# Substitutions in a nanobody against a Streptomyces DUF7660 family protein

Target, a DUF7660 family protein from Streptomyces: MSSPLRADESIAGQEAFVAFLTRLTEDYRQRGEEWESPTLEQFLEALAAWVADAGPSWYERYQGETLPPGGNWTYFAQALMAATLYE

Starting nanobody, numbered sequentially along the chain: QVQLQESGGGLVQAGGSLRLSCTTSGLTSKAKVISWFRQAPGEEREFVGAIVIRYGFKDYADSVKGRFTISRDNAKNTFYLQMNSLKTEDTAVYYCAAQRFRGYGDPDSVLYWGQGTQVTVSS

A model of the two together, with the target as the first chain:
């Protein structure tokens, strides 16, 4: 099963983001019990923690540029996927 | 019950290559990352690289990027560190480690350490 998002993948707009969400949904259907925080509450907490702690550095490492102040579709996709791992 | 066992260390000439193995057993669900660290004499353990198990994302220290590659044998619970273009400053004891995704790369956040394997790069 391939990753919903490659580490250096960019998401350029709304349609691409919806496609990413579809892949993430499929990952949950197939392997969602393996997500670190499978309840909605735990997932939202993990998402917030990653964004606060590691997000901008992760974006810079894989995109090669500083995260824009307002974020972007790519960062949002990265955050959602990271929340499946982060605690 | 969690065990990580490194192997494949040895003596190699500068410019040469070596492949280390880390065989794992009993990893818990908290172990999201397999990392490699190294420790040279008189120094602290330093991050070399990591692979995020679920997605295959790889991360490397700047000092080894482009020369070292991490890979996995899905059938054998084994992770590899392929070291190419070795330099004398790569001489160290190499450790594999299991980590959470949060804080990977920090030796103080390691869940489980391997025993280490010596790599010596001669000029």
């Amino acid at each position: 099963m391939s990753s919903p998002l490659r580490a250096d993948e960019s998401i350029a707009g709304q349609e691409a983001f919806v496609a990413f969400l579809t892949r993430l949904t499929e990952d949950y259907r197939q392997r969602g019990e393996e997500w670190e925080s499978p309840t909605l509450e735990q997932f939202l907490e993990a998402l917030a923690a990653w964004v606060a702690d590691a997000g901008p550095s992760w974006y810079e490492r894989y995109q090669g540029e500083t995260l824009p102040p307002g974020g972007n579709w790519t960062y949002f996709a990265q955050a959602l996927m990271a929340a499946t791992l982060y605690e | 019950q969690v065990q990580l066992q490194e192997s494949g260390g040895g003596l190699v000439q500068a410019g040469g290559s070596l492949r280390l193995s880390c065989t794992t057993s009993g990893l818990t669900s908290k172990a999201k990352v397999i990392s490699w660290f190294r420790q040279a004499p008189g120094e602290e353990r330093e991050f070399v690289g990591a692979i995020v198990i679920r997605y295959g994302f790889k991360d490397y220290a700047d000092s080894v990027k482009g020369r070292f590659t991490i890979s996995r044998d899905n059938a054998k619970n084994t992770f590899y560190l392929q070291m190419n273009s070795l330099k004398t400053e790569d001489t160290a004891v190499y450790y594999c480690a299991a980590q959470r995704f949060r804080g990977y790369g920090d030796p103080d956040s390691v869940l489980y350490w391997g025993q280490g394997t010596q790599v010596t790069v001669s000029s």

All structures and binding outcomes here are computed predictions, not measurements.

## Step 1: Q99G

Computed binding goes up with Q99G, so this variant becomes the incumbent, the design that subsequent substitutions build on and are compared with. Neither Gln nor Gly at this CDR3 position steadily touches the target. Binder Tyr55 shifts from target Ser3 and Pro4 toward Leu5 and Ala7. Any benefit is probably indirect, perhaps through loop shape.

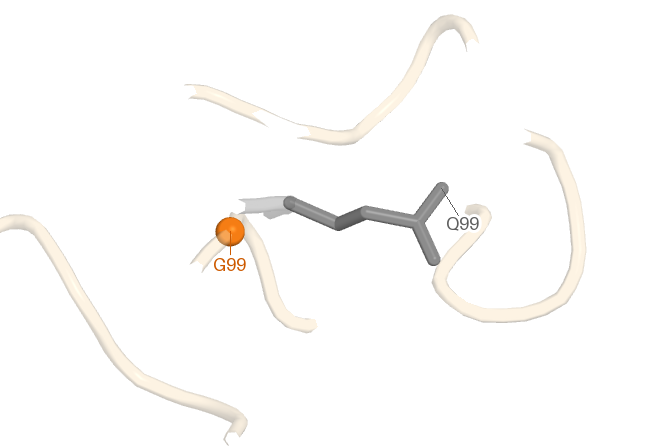
Q99G, with the old side chain gray and the new residue orange; target residues, blue in close-ups, are too distant to appear. Here and below, any dashes link polar atoms that lie close in one sampled model; some don't hold up in repeat predictions, and the text doesn't count them.

## Step 2: R100G

The predicted effect of R100G is negative, and the incumbent stays. In CDR3, Arg100 lies against target Glu87 and forms a salt bridge with it, whereas Gly makes no steady contact. Losing that contact may be the cost, though a second consecutive glycine could also loosen the loop.

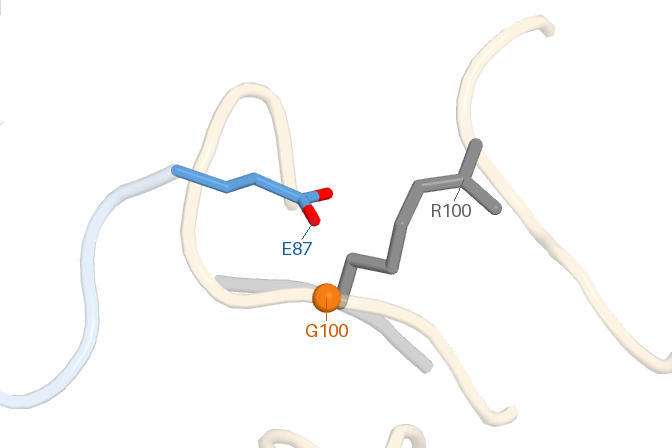
R100G with target Glu87.

## Step 3: D59Q and R102L

Together, D59Q and R102L are predicted to be severely damaging and are dropped. In the incumbent, CDR2 Asp59 forms a salt bridge with target Arg61, while CDR3 Arg102 forms one with target Asp53 and hydrogen-bonds to Tyr86. Both charges disappear, and the variant cannot be placed reliably on the target. Either substitution could be responsible.

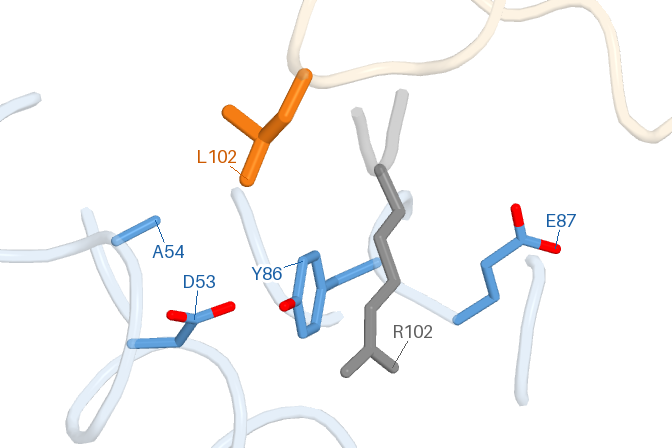
R102L with target Asp53, Ala54, Tyr86 and Glu87.

## Step 4: S29K, R54H and R100K

With S29K, R54H and R100K, computed binding goes up, and all three are carried forward. CDR1 position 29 trades packing against target Glu34 for a hydrogen bond to the Trp35 backbone. Lys100 still touches target Glu87, without the salt bridge.

In CDR2, Arg54 bridges to target Asp27 and Glu34 but sits near the like-charged Arg31. His54 hydrogen-bonds to and packs against all three. A mostly neutral ring plausibly suits this mixed-charge patch, although the gain belongs to the set as a whole.

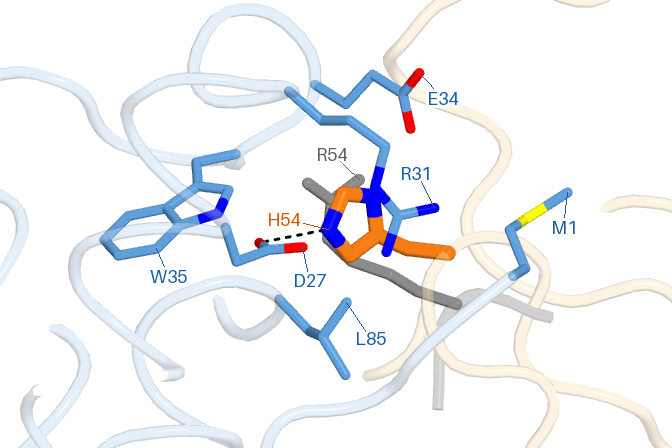
R54H with target Asp27, Arg31, Glu34 and neighbors.

## Step 5: G105R

G105R is predicted to be damaging and is not kept. Gly105 in CDR3 has no steady target contact, and Arg puts a positive charge near target Arg61. Binder Lys29 also loses its hydrogen bond, while Lys30 gains a salt bridge with target Glu36. Repulsion may contribute in this background, but the cause is uncertain.

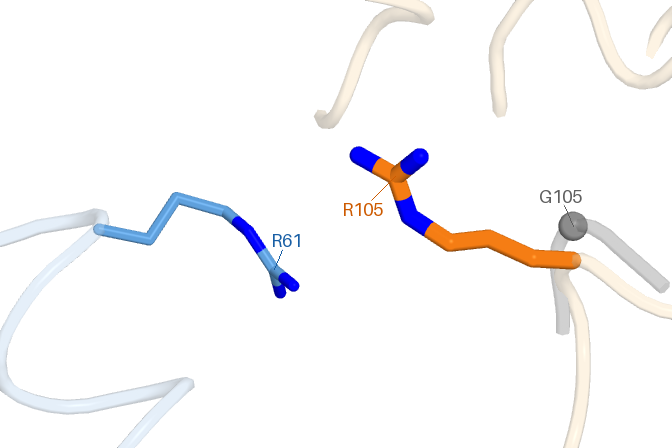
G105R with target Arg61.

## Step 6: R102K

R102K is predicted to be tolerated, with no real gain, so Arg stays. Lys still rests against target Tyr86 but lacks the Asp53 salt bridge and the hydrogen bonds to Tyr86 and the Glu87 backbone. Those particular bonds seem dispensable when a long, positive side chain remains.

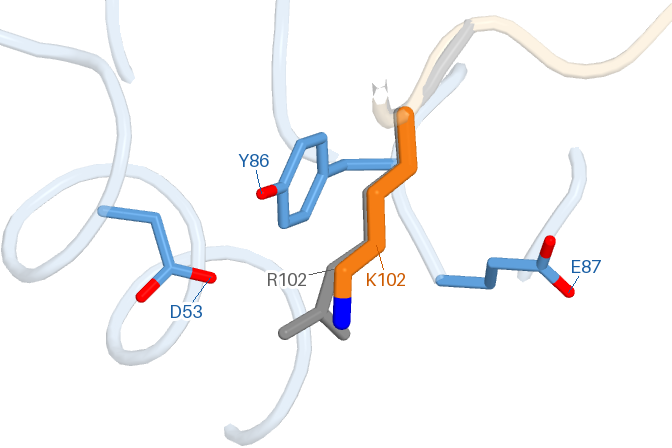
R102K with target Asp53, Tyr86 and Glu87.

## Step 7: R102F

Computed binding goes down sharply with R102F, leaving the incumbent in place. No dependable bound arrangement emerges, so Phe's contacts are unknown. Since Lys is tolerated, the site near target Asp53 and Glu87 probably needs positive charge or flexibility, and a rigid, nonpolar ring offers neither.

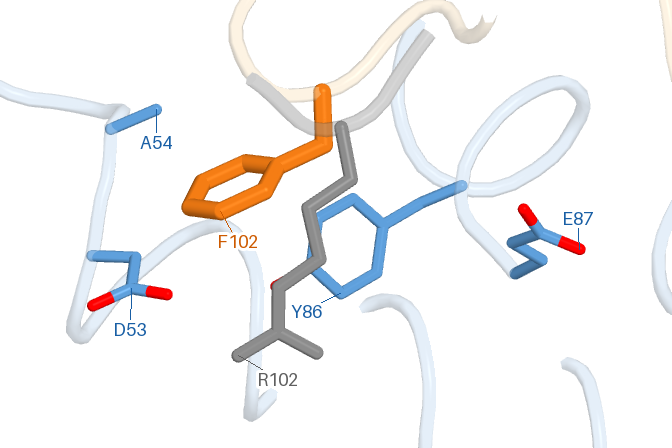
R102F with target Asp53, Ala54, Tyr86 and Glu87.

## Step 8: K32R and K58L

The pair K32R and K58L has a negative predicted effect and is discarded. In CDR1, Arg32 keeps Lys's salt bridge to target Glu36 and hydrogen bond to the Glu34 backbone, and also reaches Leu85. In CDR2, Leu58 only grazes target Tyr62, where Lys58 makes a backbone hydrogen bond. That loss might matter, but the two substitutions cannot be separated.

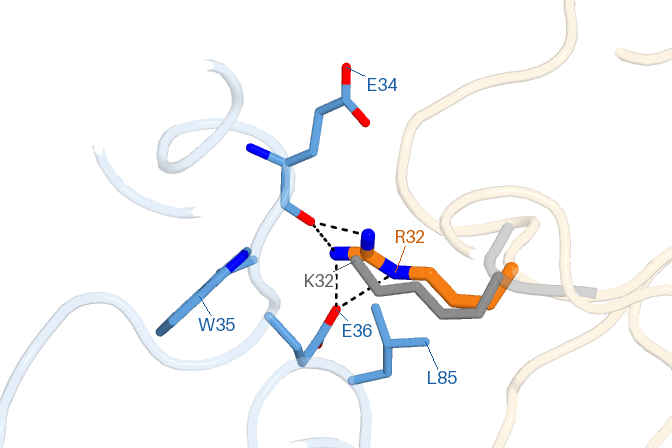
K32R with target Glu34, Trp35, Glu36 and Leu85.

## Step 9: F57I

F57I is predicted to be advantageous and joins the incumbent. Phe57 in CDR2 spreads across target Leu5, Arg6, Ala7, Trp58 and Met81, while Ile keeps only Trp58 and Met81. The shorter contact list does not explain the gain. Possibly a compact, branched side chain fits this hydrophobic surface with less strain.

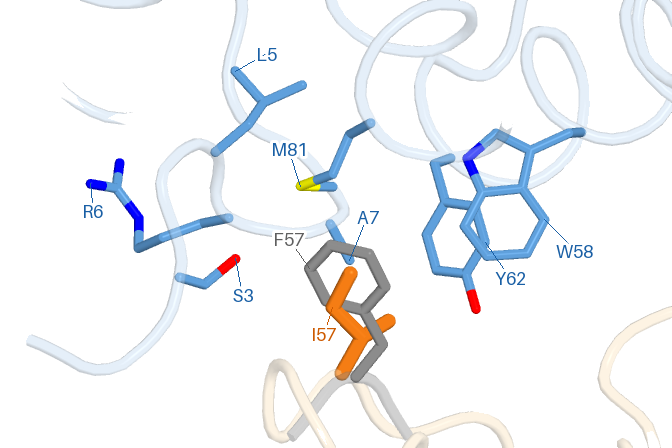
F57I with target Leu5, Arg6, Ala7, Trp58, Met81 and neighbors.

## Step 10: H54E and I57M

For H54E with I57M, the predicted effect is strongly negative, and neither is retained. Glu54 loses His's hydrogen bonds and merely brushes target Ser3 and Arg31. Met57 keeps target Trp58 but exchanges Met81 for Tyr62. An acid beside target Asp27 and Glu34 is a likely problem, though Met may share the blame.

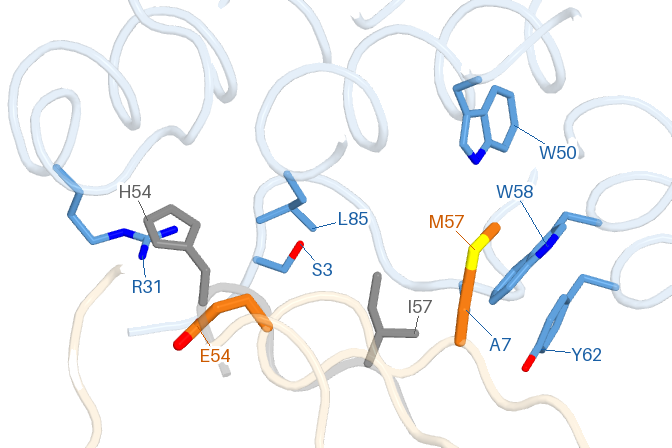
H54E and I57M with target Ser3, Arg31, Trp58, Tyr62 and neighbors.

## Step 11: K29I, K30N and F101K

Combining K29I, K30N and F101K sends computed binding far down, and the incumbent holds. The complex is too uncertain for new contacts to be read. In the incumbent, Lys29 bonds to the target's Trp35 backbone, Lys30 pairs with target Glu36, and CDR3 Phe101 nestles against target Trp58, Ala82, Leu85 and Tyr86. Burying a charge in that hydrophobic pocket would be costly, but the CDR1 changes may also matter.

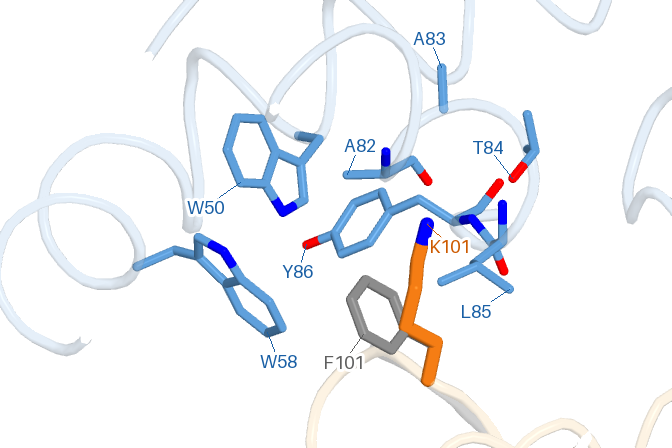
F101K, laid onto the incumbent's pose, with target Trp58, Ala82, Leu85, Tyr86 and neighbors.

## Step 12: H54V and Y55S

H54V plus Y55S is predicted to be very damaging and is set aside. Again, no convincing complex forms in the model. Val cannot reproduce His54's side-chain hydrogen bonds. Ser is probably too small to replace CDR2 Tyr55, which covers target Ser3, Pro4, Met81 and Leu85 and hydrogen-bonds to Thr84.

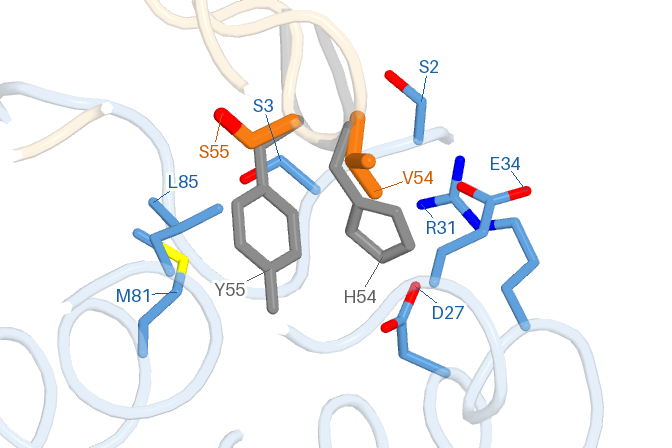
Y55S and H54V, laid onto the incumbent's pose, with target Asp27, Arg31, Glu34, Met81, Leu85 and neighbors.

## Step 13: Y55W, F101V and R102W

Computed binding goes down steeply with Y55W, F101V and R102W, so none is adopted. Trp55 keeps Tyr's contacts and extends to target Leu24 and Asp27. Val101 touches only target Leu85, while Trp102 gives up Arg's polar bonds and packs against target Trp50, Trp58, Ala82 and Tyr86. The added aromatic packing apparently cannot offset the smaller residue at 101 and the lost charge at 102. Trp55's own effect remains unknown.

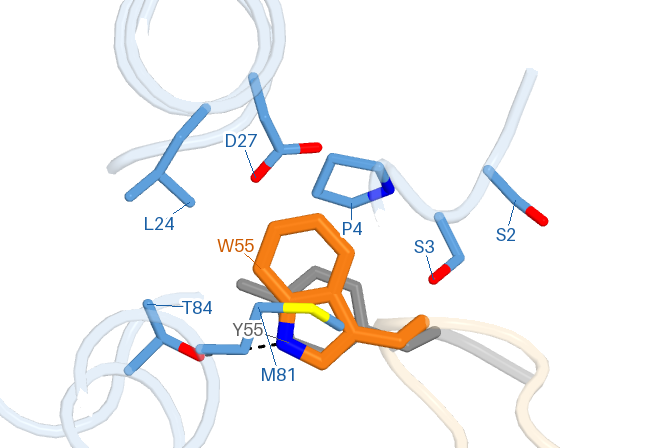
Y55W with target Ser3, Pro4, Leu24, Asp27, Met81, Thr84 and Ser2.

## Step 14: R102K

With Ile57 now in place, R102K again leaves computed binding about level, and Arg remains. As before, Lys keeps the packing against target Tyr86 without Arg's salt bridge or hydrogen bonds. This supports the idea that the character of the side chain matters more here than its exact bonds.

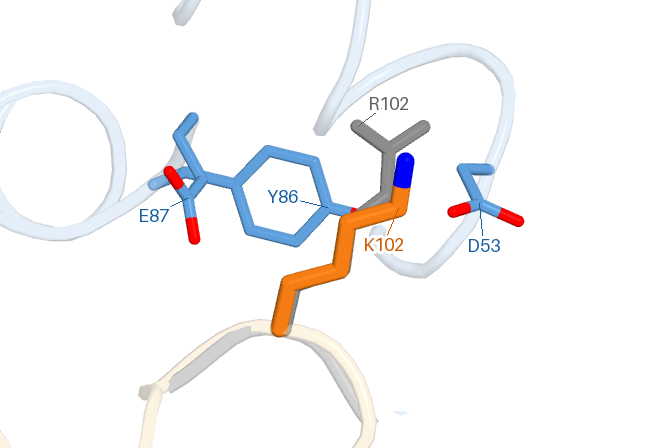
R102K with target Asp53, Tyr86 and Glu87.

## Step 15: Y55K and F101T

The predicted effect of Y55K with F101T is heavily negative, and the incumbent is unchanged. The variant finds no trustworthy position on the target. Both original rings lie against target Leu85 and its hydrophobic neighbors, which a charged Lys and a small, polar Thr would probably cover poorly.

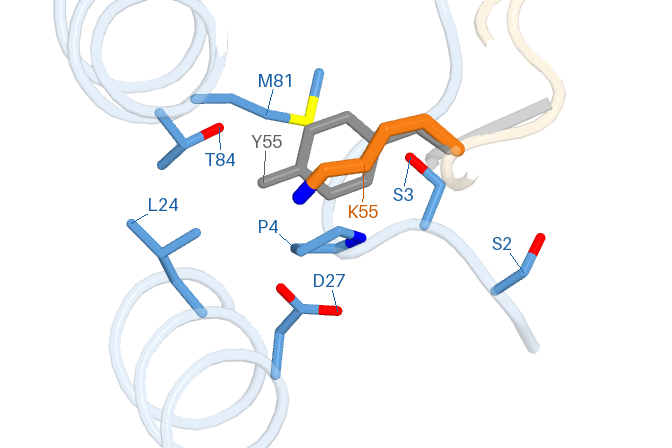
Y55K, laid onto the incumbent's pose, with target Ser3, Pro4, Met81, Thr84 and neighbors.

## Step 16: Y55F

Y55F brings computed binding down, so Tyr stays. Phe preserves the packing against target Ser3, Pro4, Met81 and Leu85 but loses the hydrogen bond to Thr84. Since only a hydroxyl is removed, this is good evidence that the bond contributes to predicted binding.

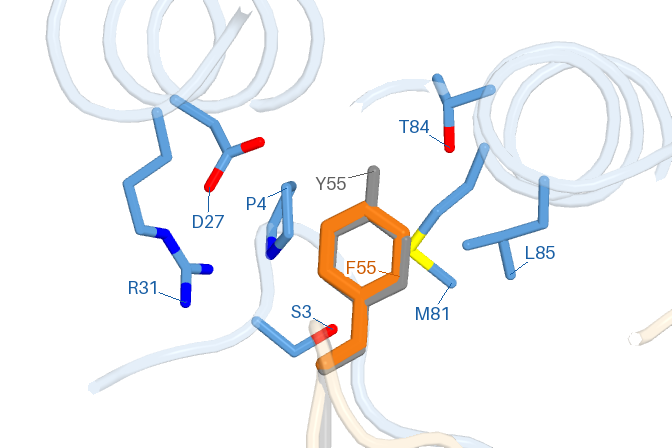
Y55F with target Ser3, Pro4, Met81, Thr84, Leu85 and neighbors.

## Step 17: K58L and G105R

K58L and G105R together are predicted to be advantageous, and both enter the incumbent. Leu58 now keeps the backbone hydrogen bond to target Tyr62, and binder Lys32 gains packing against target Leu85. Arg105 still sits near target Arg61, although binder Lys65 no longer does.

The contacts do not clearly explain the result. Each substitution appeared in an earlier variant with lower computed binding, so the pairing, or the Ile57 background, may matter.

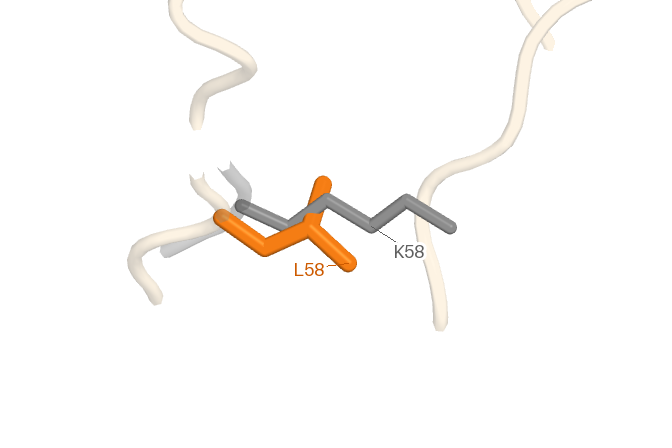
K58L, with no target residue near enough to be drawn.

## The resulting design

The best design overall carries S29K, R54H, F57I, K58L, Q99G, R100K and G105R. Its predicted binding is far better than that of the starting nanobody, and its interface is modelled with confidence.

Final nanobody: QVQLQESGGGLVQAGGSLRLSCTTSGLTKKAKVISWFRQAPGEEREFVGAIVIHYGILDYADSVKGRFTISRDNAKNTFYLQMNSLKTEDTAVYYCAAGKFRGYRDPDSVLYWGQGTQVTVSS

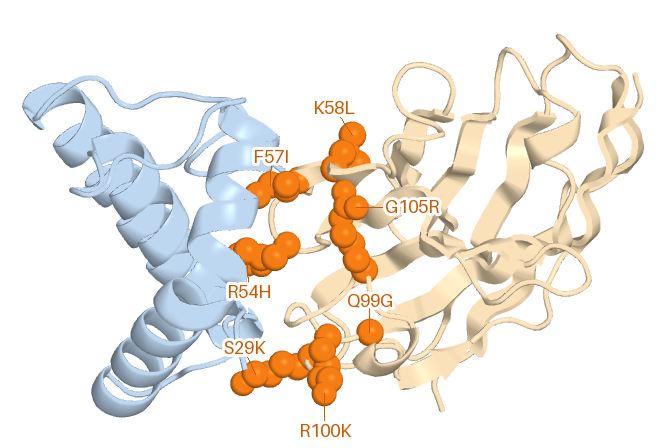
The whole final complex, with the target pale blue, the binder pale orange and side chains differing from the start as orange spheres.

## What this target wants from a binder

The predictions favor hydrophobic cover over target Trp58, Met81, Ala82, Leu85 and Tyr86. On the binder, that means Tyr55, with its hydroxyl reaching target Thr84, a compact Ile57, and Phe101. Every variant replacing Phe101 has much lower computed binding, though each also carries other substitutions.

Around that core, they favor a long, positive side chain at binder position 102, with Arg and Lys about equal. His54 appears to suit the target's Asp27, Arg31 and Glu34 patch. The best design also keeps binder Lys32 paired with target Glu36, and binder Asp59 with target Arg61. Gly is preferred to Gln at 99, but not to Arg at 100.

The predictions argue against nonpolar residues at 102 and loss of the hydroxyl at 55. Less certainly, they disfavor an acid at 54 and small or charged replacements at 55 and 101. Leu58 and Arg105 are supported only as a pair in this background.